# Tuning a helical minibinder for a DUF4827 protein

The surface this binder covered is a patchwork of tyrosines, threonines and aspartates, spread over strands, loops and short helices. It belongs to a DUF4827 domain-containing protein from Prevotellaceae. The 77-residue binder lay across it mainly through the second of its two helices. All structures here were predicted, and every verdict on binding was computed from them rather than measured.

Target sequence: MAILGCLVSFTSCNDYETYGEKKDKERAAIRNFIAEQGINVISEADFHAQGDMTDTAKNEYVYLNNDGVYMQIVHKGYGTPVQNNERVTLLMRFFEMCIMDSTQVYNDTDPYDPDYMVVQRTGTSYSAYFLSGSLMYSTYGTSSVAAGLLSPLPYINVGREDDETGHIAQVKLIVPHSKGHTTASSYVYPYYYEISYQRTY

Starting binder: SLLARLIRKLKQAIRNFIKAVKKYRKARKKHRKSGGASEKKKKKNASNEDPAGVIVRATLVQALYLFRRVVRAAAAQ

Each mutant was built on the current lead, the best design up to that point. Mutations are always in the binder, and the residues they contact are the target's.

## 1. I55V

I55, on the second helix, only grazed the target's D101 and T103. The I55V mutant was predicted to bind far more tightly than the starting design, and became the current lead. Valine, one carbon smaller, brushed the same pair, so the contacts did not explain the gain.

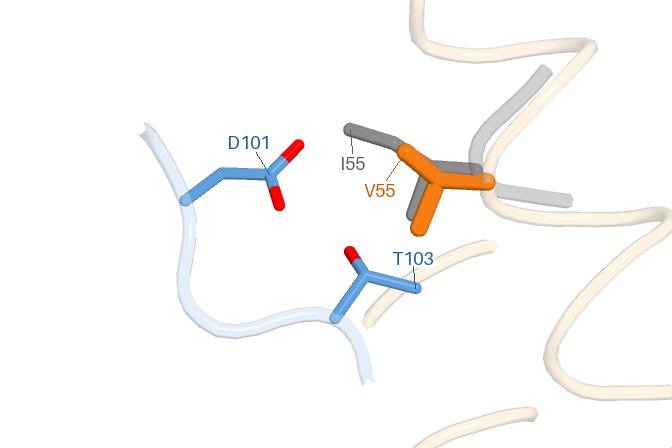
I55V beside target D101 and T103, with the old side chain gray, the new one orange and target residues blue. Only one of the repeated predictions is pictured each time, with dashes for its possible hydrogen bonds; the discussion ignores those that don't recur across predictions.

## 2. Q12E, K40S, A58K

Q12 on the first helix and K40 on the second had no steady partners, while A58 skimmed the target's T103, V105 and T139. Predicted affinity improved over the current lead, and all three mutations were kept.

K58 packed against T103 and Y140 and hydrogen-bonded to Y140 and Y191, although binder Y65 lost touch with D113. E12 and S40 made no lasting contact. Lysine's reach is a plausible explanation, but it was never tested alone.

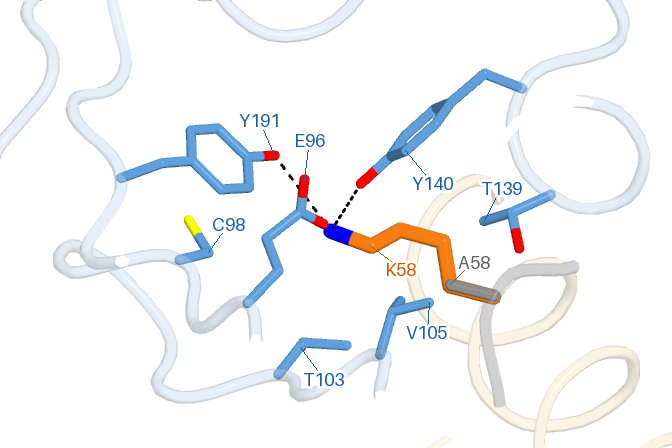
A58K among target T103, V105, T139, Y140 and Y191.

## 3. Q62I

Q62, on the second helix, lay against the target's V105 and Y106 and hydrogen-bonded to the Y106 backbone. If tested, Q62I would be expected to fall far behind the current lead. It had no reliable docked pose and was dropped. Isoleucine has no polar group to offer that backbone, which probably mattered.

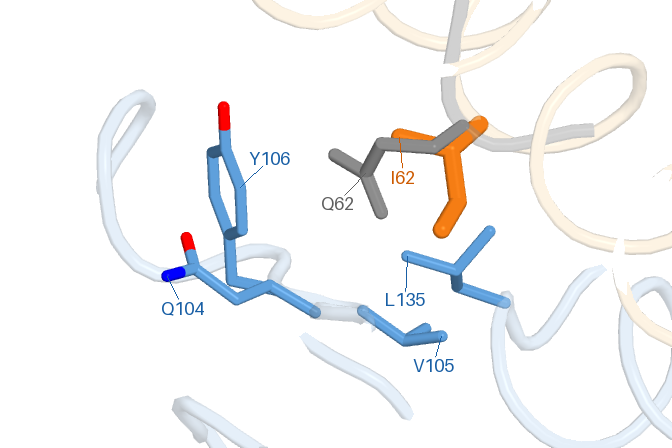
Q62I laid onto the earlier pose, near target V105 and Y106.

## 4. V61I

Next door, V61 rested on the target's S138 and T139. Per the model, V61I probably left recognition intact, and the lead stayed unchanged. Isoleucine packed on T139 but no longer on S138, so the extra carbon apparently bought nothing.

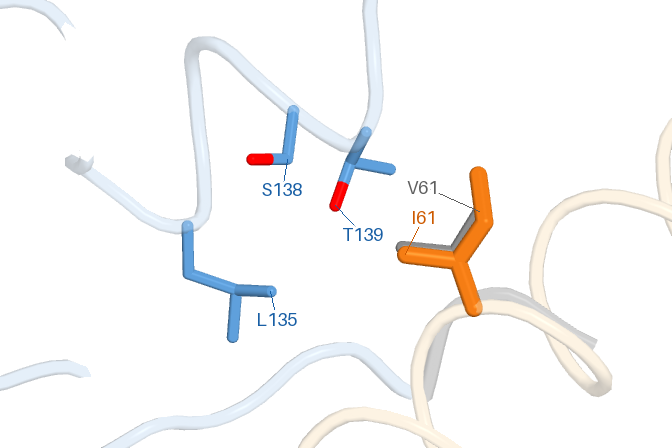
V61I beside target L135, S138 and T139.

## 5. L6V, K41Q, V55Q

L6, on the first helix, packed on the target's T109. K41 had no steady partner, and V55 grazed D101 and T103. This mutant underperformed the current lead in predicted binding and was discarded.

Q55 gained a hydrogen bond to D101 and Q41 packed on Y16, while V6 nearly lost T109. The shorter residue at 6 or the larger one at 55 may have hurt, but their effects could not be separated.

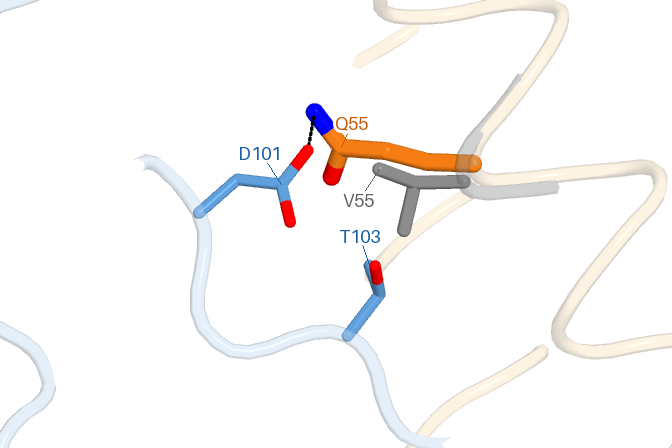
V55Q beside target D101 and T103.

## 6. N48Y

In the current lead, N48 on the second helix just brushed the target's K22. With N48Y, predicted binding became neither stronger nor weaker, and the mutation was not kept. The ring found no steady partner, suggesting that this position contributed little.

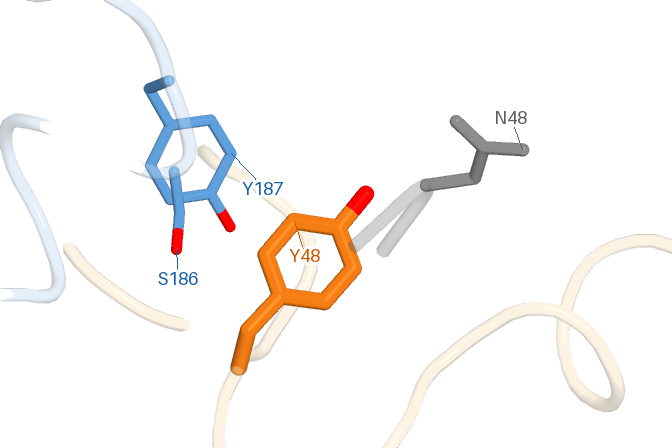
N48Y near target S186 and Y187, with the old binder laid onto the new pose.

## 7. K30E, P51F, V61S

K30, on the first helix, had no lasting contact. P51 sat against the target's Y187 and Y189, and V61 against S138 and T139. Against the current lead, this mutant was predicted to bind far more weakly, and it was set aside.

No convincing pose emerged. Serine may have removed useful nonpolar packing at 61, but the charge reversal and the new ring could not be ruled out.

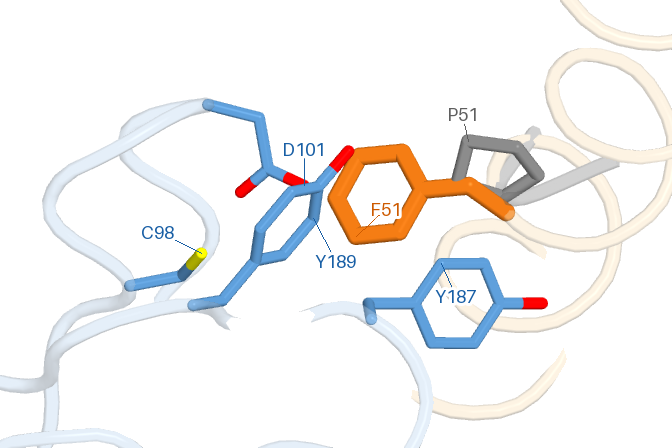
P51F laid onto the earlier pose, near target D101, Y187 and Y189.

## 8. P51Y

Here the second-helix proline resting on the target's Y187 and Y189 was changed alone. Computed affinity rose, making P51Y the current lead.

Y51 kept both tyrosine contacts, hydrogen-bonded to D101 and made a bond from its own backbone to Y187. Binder S40, K43 and K44 gained contacts around the target's D15 and Y16, while V54 and K58 lost some. Replacing proline, which lacks a backbone NH, may have let the helix settle better.

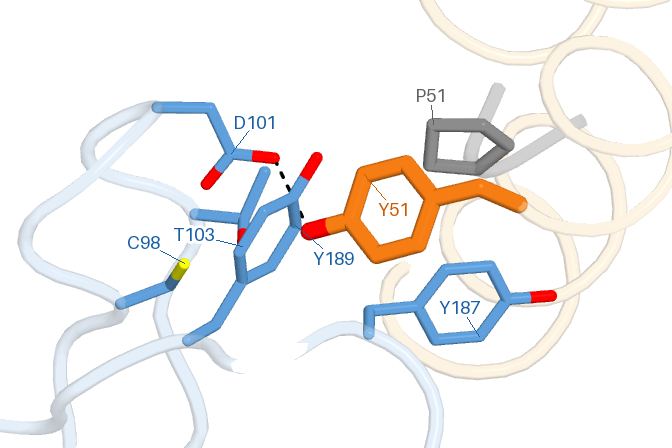
P51Y among target D101, Y187 and Y189.

## 9. R57Y

R57, on the second helix, hydrogen-bonded to the backbone of the target's S138 and T139. In a test, R57Y would be expected to trail the current lead badly. It yielded no dependable pose and was dropped. Arginine can donate hydrogen bonds to several carbonyls at once, which a stiff tyrosine probably could not imitate.

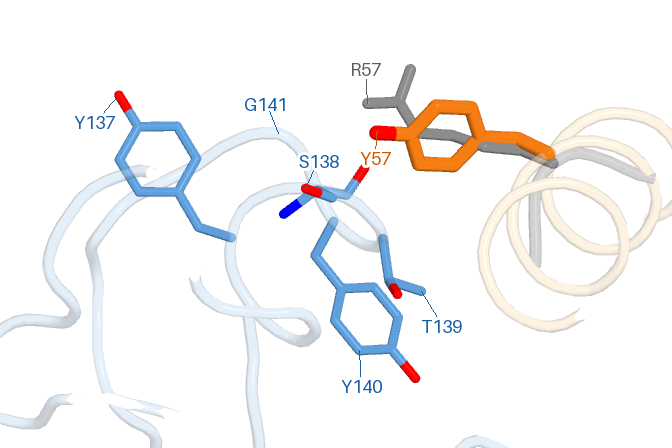
R57Y laid onto the earlier pose, near target S138 and T139.

## 10. V54H

V54, a turn earlier, made only glancing contact with the target's T183 and Y187. The model suggested that V54H left recognition about the same, so valine stayed. Histidine packed on Y140 and T183, so there seemed to be room for a ring but little reward.

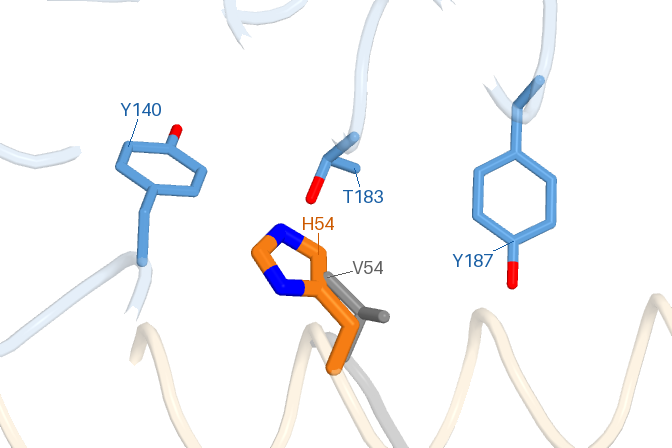
V54H among target Y140, T183 and Y187.

## 11. Y65F

Y65, on the second helix, packed on the target's N107, D113 and L135 and hydrogen-bonded to the backbone of N107 and D113. Y65F fell far short of the current lead in modelled binding and was rejected.

The pose shifted, leaving F65 without a steady partner. Phenylalanine lacks only the hydroxyl, so that group's hydrogen bonds probably helped hold the helix in place.

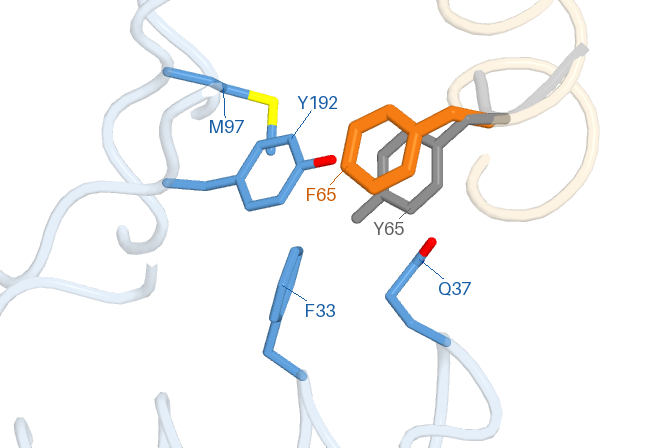
Y65F with target F33, Q37, M97 and Y192, the old binder laid onto the new pose.

## 12. K9Q, Y65H, R69N

K9, on the first helix, packed on the target's Y106. Y65 bonded to the N107 and D113 backbone, and R69 formed salt bridges with D110 and D113. The expected net effect on binding was close to none, and the lead was unchanged.

H65 and N69 both hydrogen-bonded to D110, packing on L135 and Y112 respectively, while Q9 only skimmed Y106 and T109. Histidine, unlike phenylalanine, is a polar ring, and the new bonds may together have replaced the old.

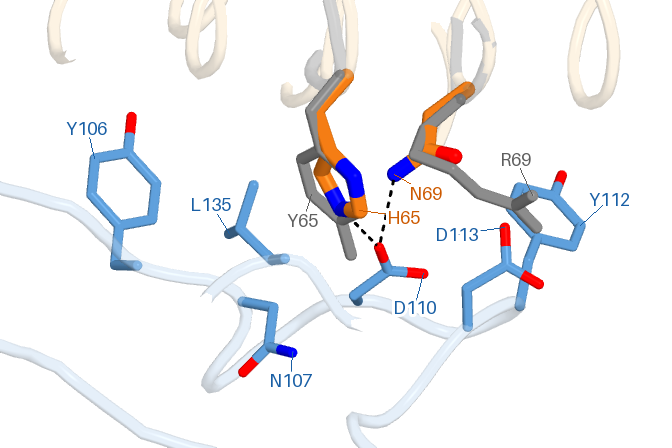
Y65H and R69N near target N107, D110, Y112, D113 and L135.

## 13. D50V

D50, on the second helix, had slight contact with the target's Y187. D50V and the current lead were predicted to bind about equally, and aspartate stayed. Valine touched Y187 just as lightly, suggesting that charge mattered little here.

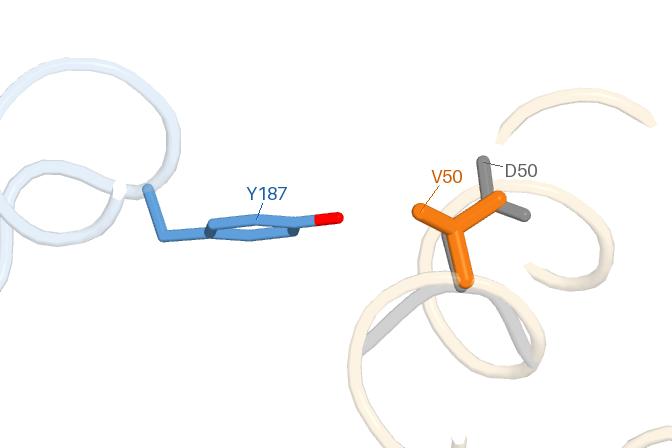
D50V beside target Y187.

## 14. Y51L

Y51 packed on the target's D101, Y187 and Y189, with hydrogen bonds to the first two. Predicted affinity was retained with Y51L, which did not replace the lead.

Leucine lost D101 but kept both tyrosines and its backbone bond to Y187. Those shared contacts, more than the bond to D101, probably explained the earlier gain over proline.

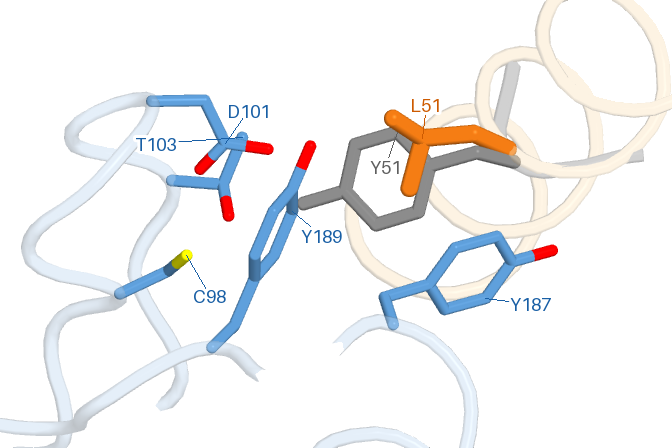
Y51L among target D101, Y187 and Y189.

## 15. R68Q

R68, late in the second helix, formed a salt bridge with the target's D113. If tested, R68Q would be expected to finish level with the current lead, and it was not adopted. Glutamine hardly reached D113, so the bridge looked dispensable, perhaps because binder R69 also paired with that aspartate.

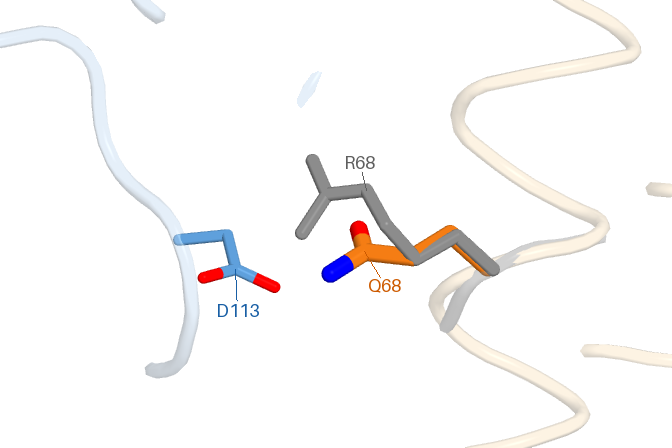
R68Q beside target D113.

## 16. R69Q

R69 packed against the target's D110 and D113, forming salt bridges with both. Per the model, R69Q probably impaired recognition severely. It gave no trustworthy pose and was dropped.

Losing both bridges is a plausible cause. Yet neutral asparagine was tolerated alongside K9Q and Y65H, so the need for charge may depend on the surrounding residues.

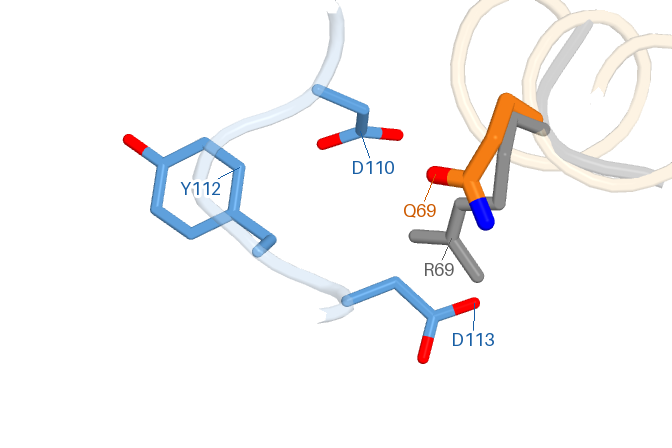
R69Q laid onto the earlier pose, near target D110, Y112 and D113.

## What this target wants

The best design was mutant 8, carrying Q12E, K40S, P51Y, I55V and A58K. It had a confidently modelled interface and far better predicted binding than the start.

Final binder: SLLARLIRKLKEAIRNFIKAVKKYRKARKKHRKSGGASESKKKKNASNEDYAGVVVRKTLVQALYLFRRVVRAAAAQ

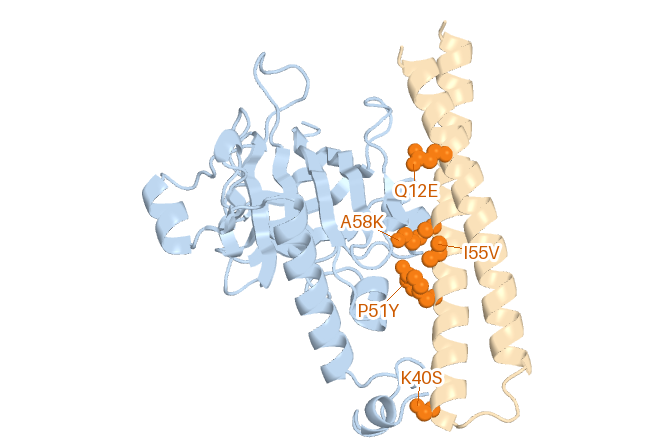
The final complex, with the target pale blue, the binder pale orange and changed side chains as orange spheres.

The predictions favored a second helix whose polar side chains bond to the target's backbone: arginine at 57 for S138 and T139, glutamine at 62 for Y106, and tyrosine at 65 for N107 and D113. Arginine at 69 suited the acidic D110 and D113. They disfavored R57Y, Q62I, Y65F and R69Q as single changes, although histidine at 65 and asparagine at 69 passed in combination with K9Q.

For packing, the predictions favored tyrosine or leucine over proline at 51, valine over isoleucine at 55, and either valine or isoleucine at 61. Lysine at 58 looked useful, though it arrived with other mutations. Positions 48, 50, 54 and 68 tolerated the substitutions tried, and extra contacts alone did not guarantee better predicted binding.